# Interface edits in a minibinder against methylaspartate mutase

Target, methylaspartate mutase from Marinobacter: MKKTCSKTVILGVAESDAHVVANKLIEARLEASGYEVVNLGACTPLSEFGQAYENHPESVAILIGTLNGHALQDLSDLLWMKQKFAVNCPVIVGGKLGLSPGKAQRVGQTLLNRGVDALINDIEDVLSYIQQGQYGLAKTG

Starting binder, 78 residues: SKTMSLEEAVAAMRGFLLMYRPVLKKLIEEYGLDGVRAQAFETFADKMESRGYAESFEENYDKYKAAFAKLFDKIMAQ

Modelled complex:
């Protein structure tokens, strides 16, 4: 049972994207690492990510999956969402950003300019990123 | 970019499928075999591409997809 402090992560798949399997596998991996997951599921608009953060301001990250190539459209209002809902945790985006390396790089840079804090495709690297962010102010060694 | 043999790819597929077997079985019950199998392969492929195997998957996509589907059905039937 949950007894003391939990590490909450908000998780979902971008609005035009119905990829449910990746969403559930990521949830399972996060839970196995001791996180409480607020999983919004597939087809999640930015306003729902923001509302979830408002309901769970202790959240240490917002993870948004985008596998269908529509990331720029689905995430166009990310800065507005972060401002409206006072989002103070990192927003991490993963998935497929383009069919070629050059397009993926340009889309990735645009997303970073719109308020994405990290572009990470491997859940193990996501876990490391979140942990490092929580302890990044303290010397490690 | 890295390359992998079919045998290496199948070994990676097996590890992935065994790790997620309980979740995948529940998803199959809710959403059906065909859709879950297809999305599981896409998830696996994306992971391997992010680990440096993008060119290998581009060149061998249909072969890897077919091998994955066969292994998926075998493991989920256990």
């Amino acid at each position: 049972m949950k007894k003391t402090c939990s590490k909450t992560v908000i998780l979902g798949v971008a609005e035009s994207d119905a990829h449910v399997v990746a969403n559930k596998l990521i949830e399972a991996r996060l839970e196995a690492s001791g996180y409480e997951v607020v999983n919004l599921g597939a087809c999640t608009p930015l306003s729902e990510f923001g509302q979830a953060y408002e309901n769970h301001p202790e959240s240490v990250a917002i993870l948004i999956g985008t596998l269908n190539g529509h990331a720029l459209q689905d995430l166009s209002d990310l800065l507005w969402m972060k401002q409206k809902f006072a989002v103070n945790c990192p927003v991490i985006v993963g998935g497929k950003l383009g069919l070629s390396p050059g397009k993926a790089q340009r889309v990735g840079q645009t997303l970073l300019n719109r308020g994405v804090d990290a572009l990470i495709n491997d859940i193990e690297d996501v876990l490391s990123y979140i942990q490092q962010g929580q302890y990044g102010l303290a010397k490690t060694g | 970019s890295k390359t992998m043999s079919l045998e290496e790819a199948v070994a990676a597929m097996r590890g992935f499928l065994l790790m997620y077997r309980p979740v995948l079985k529940k998803l199959i019950e809710e959403y059906g075999l065909d859709g879950v199998r297809a999305q599981a392969f896409e998830t696996f492929a994306d992971k391997m591409e992010s680990r440096g195997y993008a060119e290998s998957f581009e060149e061998n996509y249909d072969k890897y997809k077919a091998a994955f589907a066969k292994l998926f059905d075998k493991i989920m039937a256990q």

The site centred on a hydrophobic stretch of the target, formed by Val20, Val21, Ala22 and Leu25, with Lys24 alongside. Binder helix 1 covered it with Phe16, Tyr20, Val23, Leu24, Leu27 and Tyr31, while helix 2 added Val36, Gln39 and Thr43. Further along helix 2, Glu49 and Arg51 formed salt bridges with target Lys96 and Asp122, respectively.

However plausible, all structures and binding effects here were computed, not measured. Each variant was made from the template, meaning the best design up to that point, and all edits were to the binder.

## 1. Ala40 to Trp

The Ala40 to Trp substitution greatly reduced predicted affinity. The alanine, on helix 2, had only grazed target Val21, and the variant could not be placed reliably on the target. There was probably no room for an indole ring.

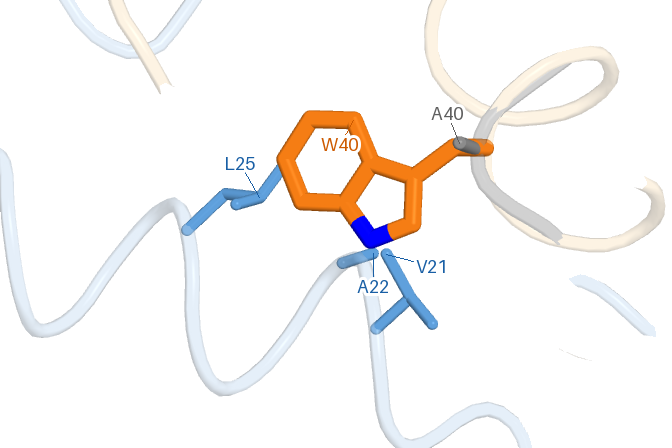
Ala40 to Trp overlaid on the template's pose near target Val21, Ala22 and Leu25, with the old side chain gray, the new one orange and target residues blue. These views use one predicted model apiece and draw its polar contacts as dashes; the text goes by what most predictions agree on, which may be fewer bonds.

## 2. Val36 to Trp

Once Val36 became Trp, predicted affinity was much lower. The valine had rested against target Val21, and no dependable binding mode emerged with tryptophan, suggesting another tight fit on helix 2.

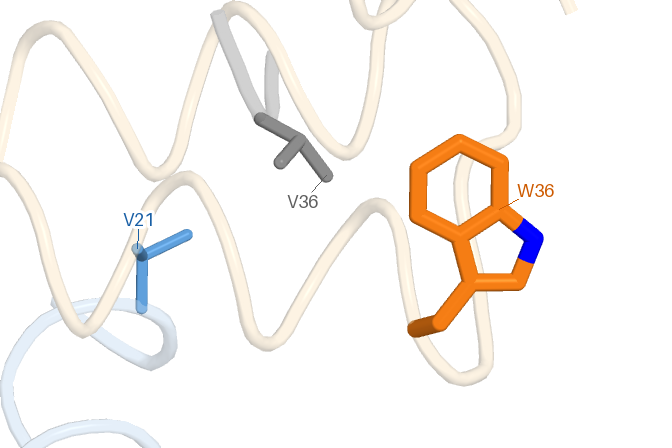
Val36 to Trp overlaid on the template's pose beside target Val21.

## 3. Leu24 to Met, Tyr31 to Met, Arg51 to Gly

When the binder acquired these edits, the complex was predicted to be far less stable, and its arrangement was uncertain. The original residues had contacted target Leu25, Val20 and Asp122, respectively. Glycine cannot form arginine's salt bridge and tends to weaken helices, but its effect was not separated from that of the methionines.

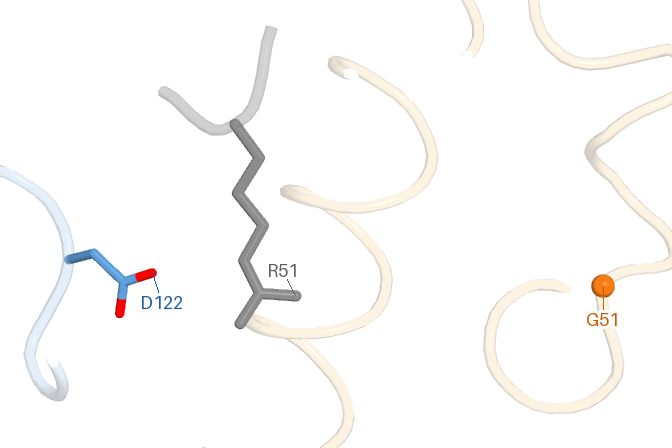
Arg51 to Gly overlaid on the template's pose beside target Asp122.

## 4. Val23 to Thr, Lys47 to Ser

With these edits, the binder was predicted to grip the target better. Threonine, similar in shape to valine, kept the contacts with target Lys24 and Leu25 and added Ala28. Binder Lys47 had only brushed target Asp122, and serine made no lasting contact. Either edit could have supplied the gain, and both entered the template.

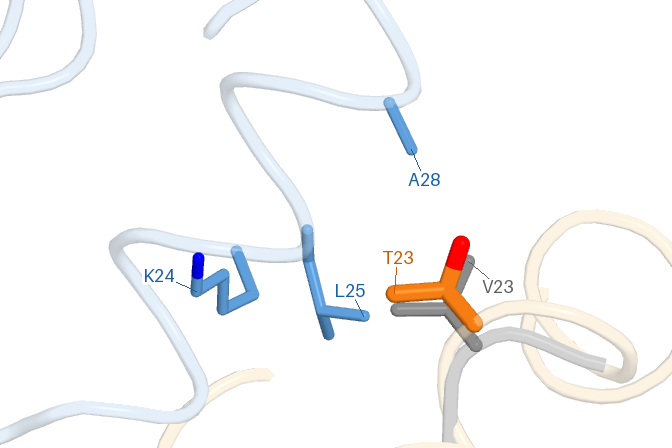
Val23 to Thr with target Lys24, Leu25 and Ala28.

## 5. Tyr31 to Gln, Gln39 to Glu, Asp46 to Leu

The binder was altered at all three positions, and its modelled grip tightened greatly. Gln39 had touched target Val21 and hydrogen-bonded to its backbone. Glu39 extended that bonding to the backbones of target Val20 and Ala22 and also lay against His19. A carboxylate plausibly suited the exposed amide groups where this target helix began.

Position 46 exchanged a salt bridge with target Lys96 for leucine packing against Gly95. Gln31 retained little of tyrosine's contact with target Val20, and binder Ser47 gained a hydrogen bond to target Asp122. All three edits were carried forward, their separate contributions unresolved.

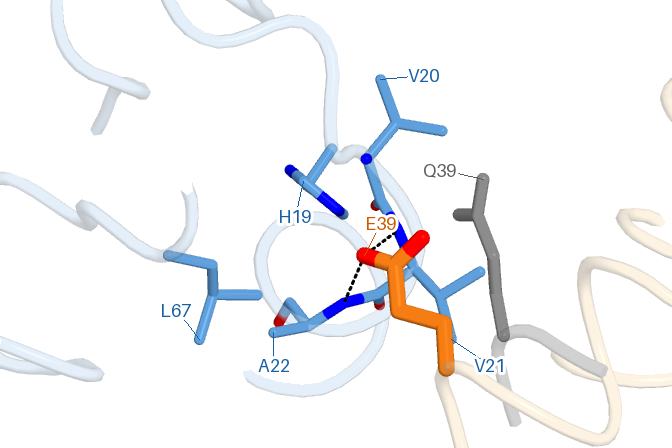
Gln39 to Glu with target His19, Val20, Val21, Ala22 and Leu67.

## 6. Gln31 to Leu, Glu39 to Asp, Leu46 to Met

These substitutions sharply reduced predicted affinity and left no trustworthy model of the complex. Aspartate kept the charge but may have been too short to reach the target backbone at Val20 to Ala22. The edits at 31 and 46, beside target Val20 and Gly95, could also have contributed.

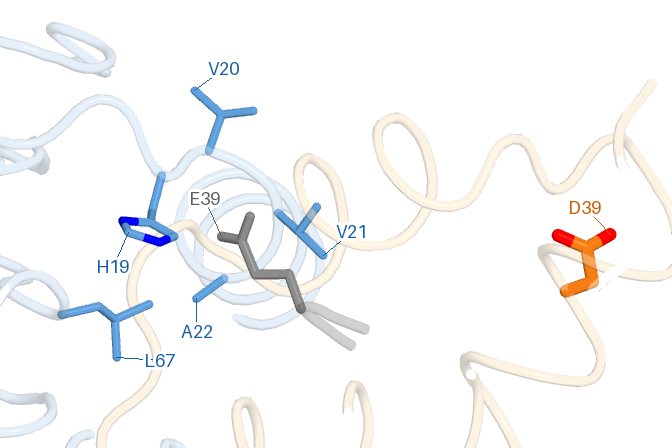
Glu39 to Asp overlaid on the template's pose near target His19, Val20, Val21, Ala22 and Leu67.

## 7. Ala45 to Arg

Once Arg replaced Ala45, expected affinity was about unchanged, and the template was kept. Alanine had made no persistent target contact. Arginine brought a positive charge near target Lys96, and binder Glu39 lost its bond to the backbone of target Ala22, but neither change appeared costly.

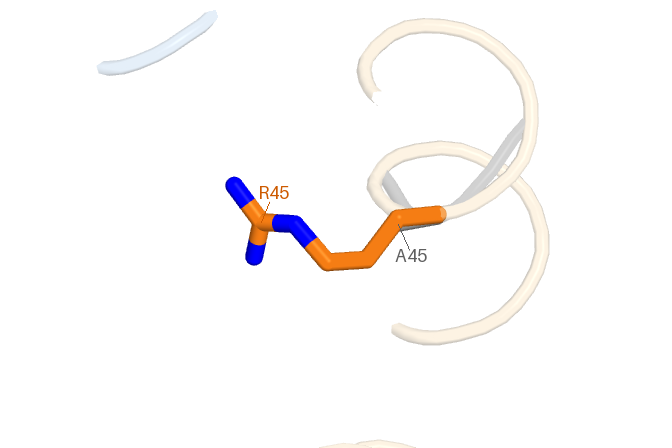
Ala45 to Arg, with no target residue near enough to draw.

## 8. Val36 to Leu, Glu39 to Phe, Leu46 to Lys

With these helix 2 edits, the computed complex was far less stable and had no well-defined geometry. Phenylalanine could not replace glutamate's hydrogen bonds, leucine added bulk beside target Val21, and lysine may have been repelled by target Lys96. Any of these could have mattered.

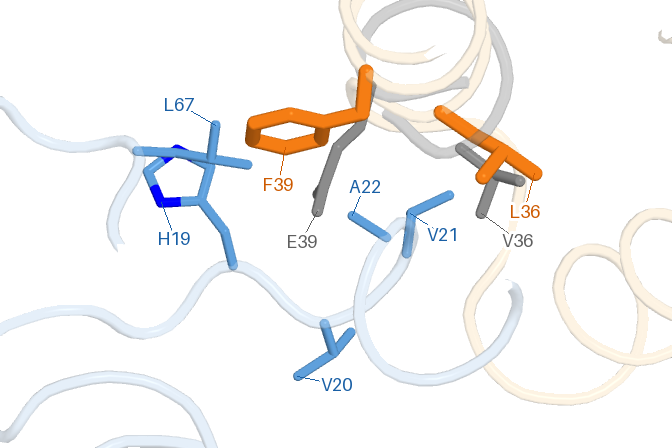
Glu39 to Phe and Val36 to Leu with target His19, Val20, Val21, Ala22 and Leu67.

## 9. Ala40 to Pro, Leu46 to Gln, Ser50 to Lys

Carrying these edits, the binder was predicted to grip far worse, and its placement was unreliable. Leu46 had covered target Gly95, while Ala40 had lightly touched target Val21 and Ser50 had skimmed target Asn121 and Asp122. Proline inside helix 2 was a likely cause, though it was not tested alone.

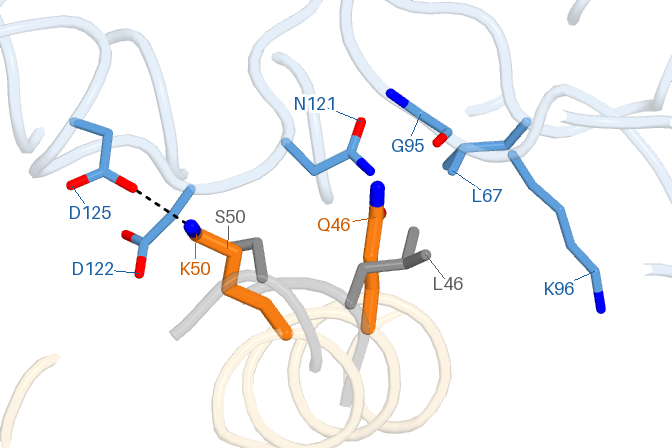
Leu46 to Gln and Ser50 to Lys with target Leu67, Gly95, Lys96, Asn121, Asp122 and Asp125.

## 10. Leu46 to Gln

The binder was altered by Leu46 to Gln alone, which loosened its predicted grip. Glutamine still lay against target Gly95, hydrogen-bonded to its backbone and reached Asn121. The added contacts may not have repaid the cost of taking a polar amide out of water.

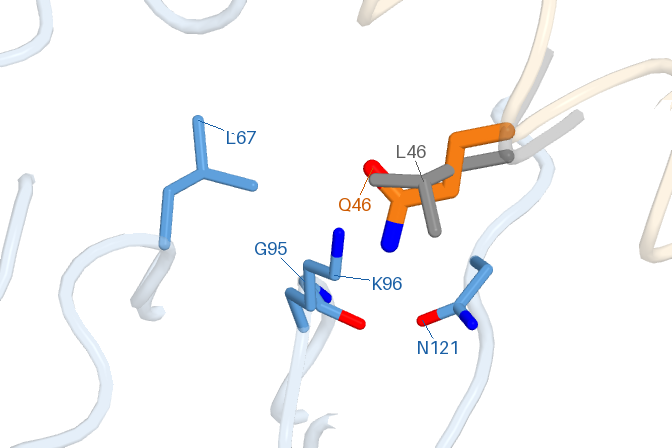
Leu46 to Gln with target Leu67, Gly95, Lys96 and Asn121.

## 11. Ser50 to Gln

The Ser50 to Gln substitution enhanced predicted affinity. Serine had scarcely reached target Asn121 and Asp122. Glutamine hydrogen-bonded to the backbones of target Leu119 and Asn121 and packed against Ile120 and Asn121, so its extra length apparently bridged the gap to this strand and loop. Binder Tyr20, Glu42 and Leu46 also gained contacts with target Ile123, Leu67 and Lys96, respectively. This variant became the template.

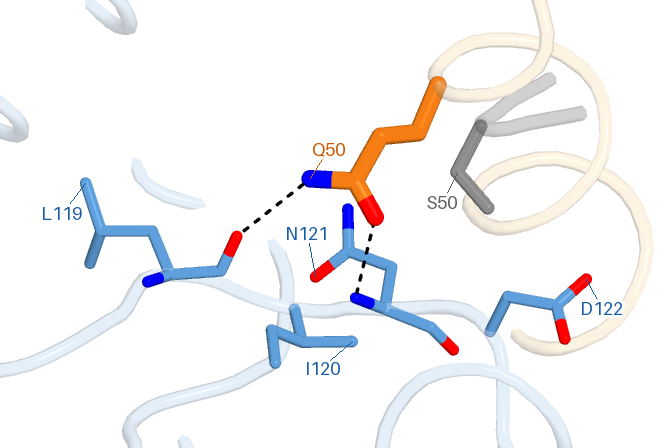
Ser50 to Gln with target Leu119, Ile120, Asn121 and Asp122.

## 12. Ser47 to Arg

Once Ser47 became Arg, computed affinity was much lower. Serine's hydrogen bond to target Asp122 disappeared, and arginine merely grazed Ile123 without pairing with the acid. Binder Tyr20 lost contact with target Arg29 and Ile123, as did binder Val36 with target Val21. The long side chain probably disturbed how both helices sat.

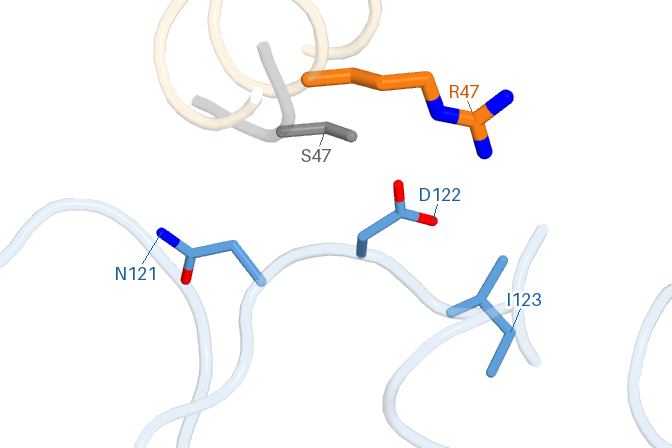
Ser47 to Arg with target Asn121, Asp122 and Ile123.

## 13. Thr23 to Ser, Ala40 to Gly, Arg51 to Ala

When the binder took on these edits, the modelled complex was far less stable. Ser23 only skimmed target Lys24, Leu25 and Ala28, where threonine had packed, and Ala51 gave up the salt bridge to target Asp122. Gly40 remained at the fringe of target Val21.

Binder Thr43 gained contact with that valine, but binder Val36 lost it, and Tyr20 parted from target Arg29 and Ile123. Poorer packing, the missing charge and a more flexible helix may all have contributed.

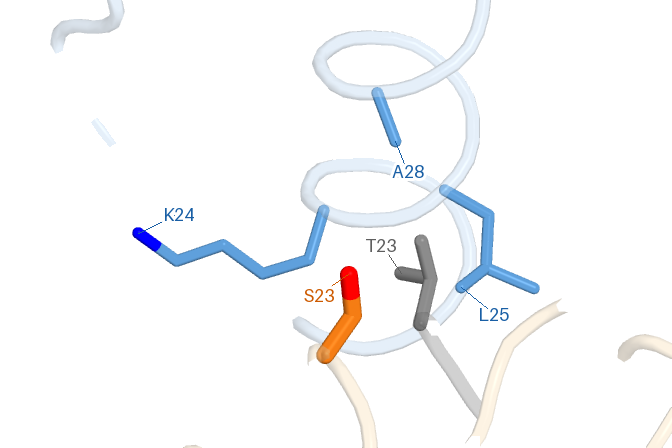
Thr23 to Ser with target Lys24, Leu25 and Ala28.

## 14. Met19 to Leu

With Met19 to Leu, the binder was expected to grip about the same, and the edit was not kept. Methionine had brushed target Glu124 and leucine made no stable contact, consistent with a peripheral position on helix 1.

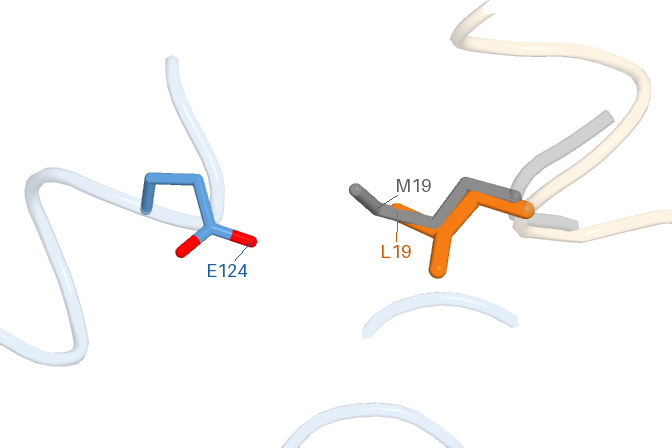
Met19 to Leu beside target Glu124.

## 15. Leu46 to Asn

Changing Leu46 to Asn loosened the modelled grip. Leucine had packed against target Gly95, Lys96 and Asn121, whereas asparagine held only Asn121, adding a hydrogen bond from its own backbone. Binder Glu49 gained a salt bridge to target Lys96, while binder Glu39 lost contact with target Leu67. The new polar interactions seemingly could not replace the nonpolar packing.

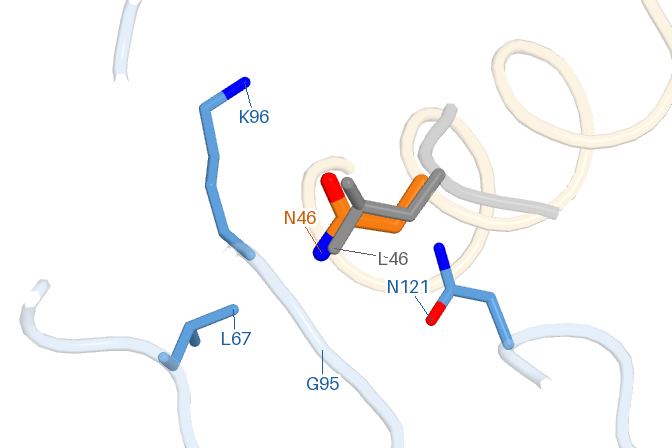
Leu46 to Asn with target Leu67, Gly95, Lys96 and Asn121.

## 16. Leu46 to Ile

The Leu46 to Ile substitution reduced predicted affinity. Isoleucine still contacted target Gly95 and Asn121, and its backbone hydrogen-bonded to the latter, but it missed Lys96. Since the two side chains are isomers, shape appeared to matter here as well as hydrophobicity.

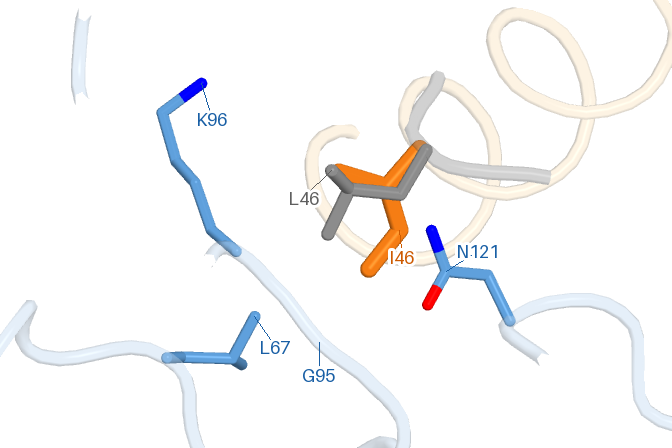
Leu46 to Ile with target Leu67, Gly95, Lys96 and Asn121.

## 17. Met19 to Leu, Glu55 to Gln

Once both edits were in the sequence, predicted affinity was essentially unchanged, so the template stood. Position 19 again lost its faint contact with target Glu124, and position 55, on helix 3, engaged the target neither before nor after. Binder Thr23 slipped off target Ala28 without evident cost.

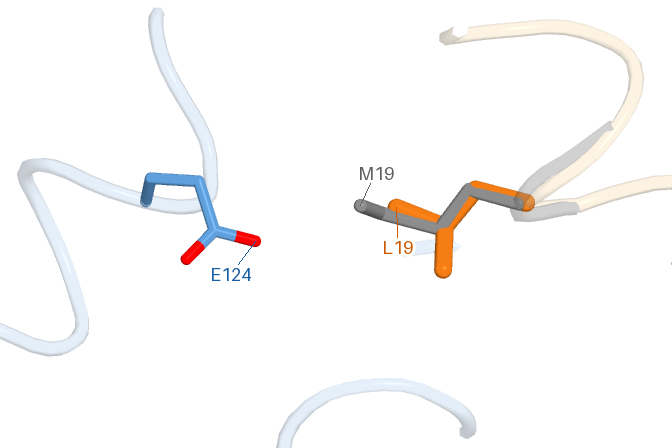
Met19 to Leu in the double variant, beside target Glu124.

## 18. Phe16 to Met, Gln31 to Arg, Leu46 to Ala

When the binder acquired these edits, the complex was predicted to be far less stable. Met16 kept little of phenylalanine's packing against target Leu25, and Ala46 replaced leucine's packing with only a backbone hydrogen bond to target Asn121. Binder Glu39 and Glu42 both lost target Leu67.

Arg31 sat more closely against target Val20, and binder Glu49 paired with target Lys96. Lost packing at 16, 46 or both probably outweighed those gains.

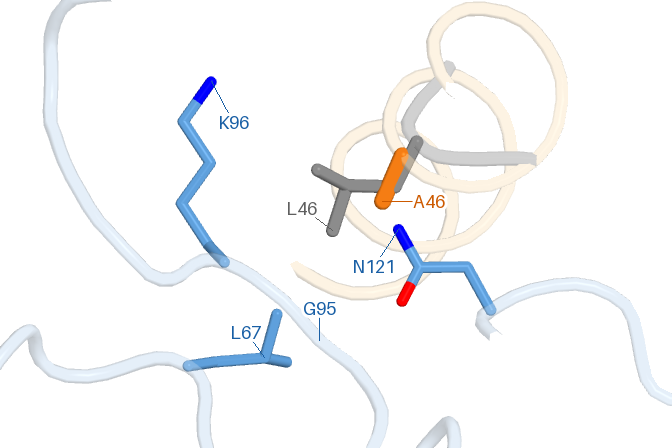
Leu46 to Ala with target Leu67, Gly95, Lys96 and Asn121.

## The final design and what the target favored

The best design was variant 11: SKTMSLEEAVAAMRGFLLMYRPTLKKLIEEQGLDGVRAEAFETFALSMEQRGYAESFEENYDKYKAAFAKLFDKIMAQ

It carried Val23 to Thr, Tyr31 to Gln, Gln39 to Glu, Asp46 to Leu, Lys47 to Ser and Ser50 to Gln. Its interface was modelled with confidence, and it was predicted to bind far better than the starting binder.

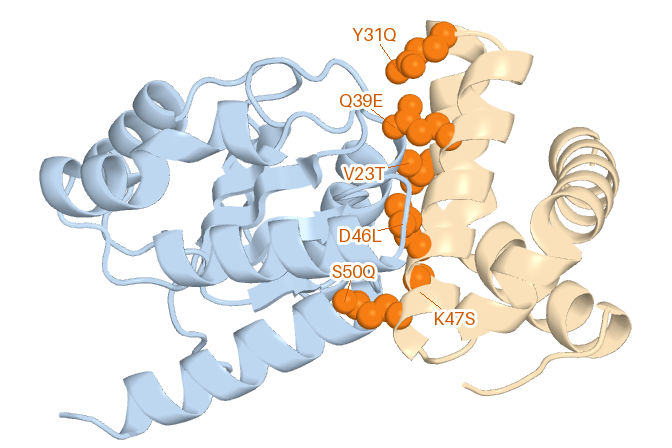
The final complex, with the target pale blue, the binder pale orange and side chains that differ from the start as orange spheres.

The predictions favored largely nonpolar cover for the target helix around Val21 and Leu25, supplied by binder Phe16, Tyr20, Thr23, Leu24, Leu27, Val36 and Thr43. Along helix 2, they favored leucine at 46 against target Gly95, Lys96 and Asn121, and glutamine at 50 to reach the target backbone. A small hydroxyl side chain at 47 suited target Asp122. Glutamate at 39, bonding to the start of the target helix, and arginine at 51, pairing with target Asp122, also seemed worth keeping, although both were tested only alongside other edits.

The predictions disfavored tryptophan at 36 or 40, arginine at 47, and amide side chains or isoleucine at 46. Combinations that put glycine or proline in helix 2 also fared poorly, while the edits at 19, 45 and 55 made little difference. Overall, they favored added hydrogen bonds when the existing packing was preserved.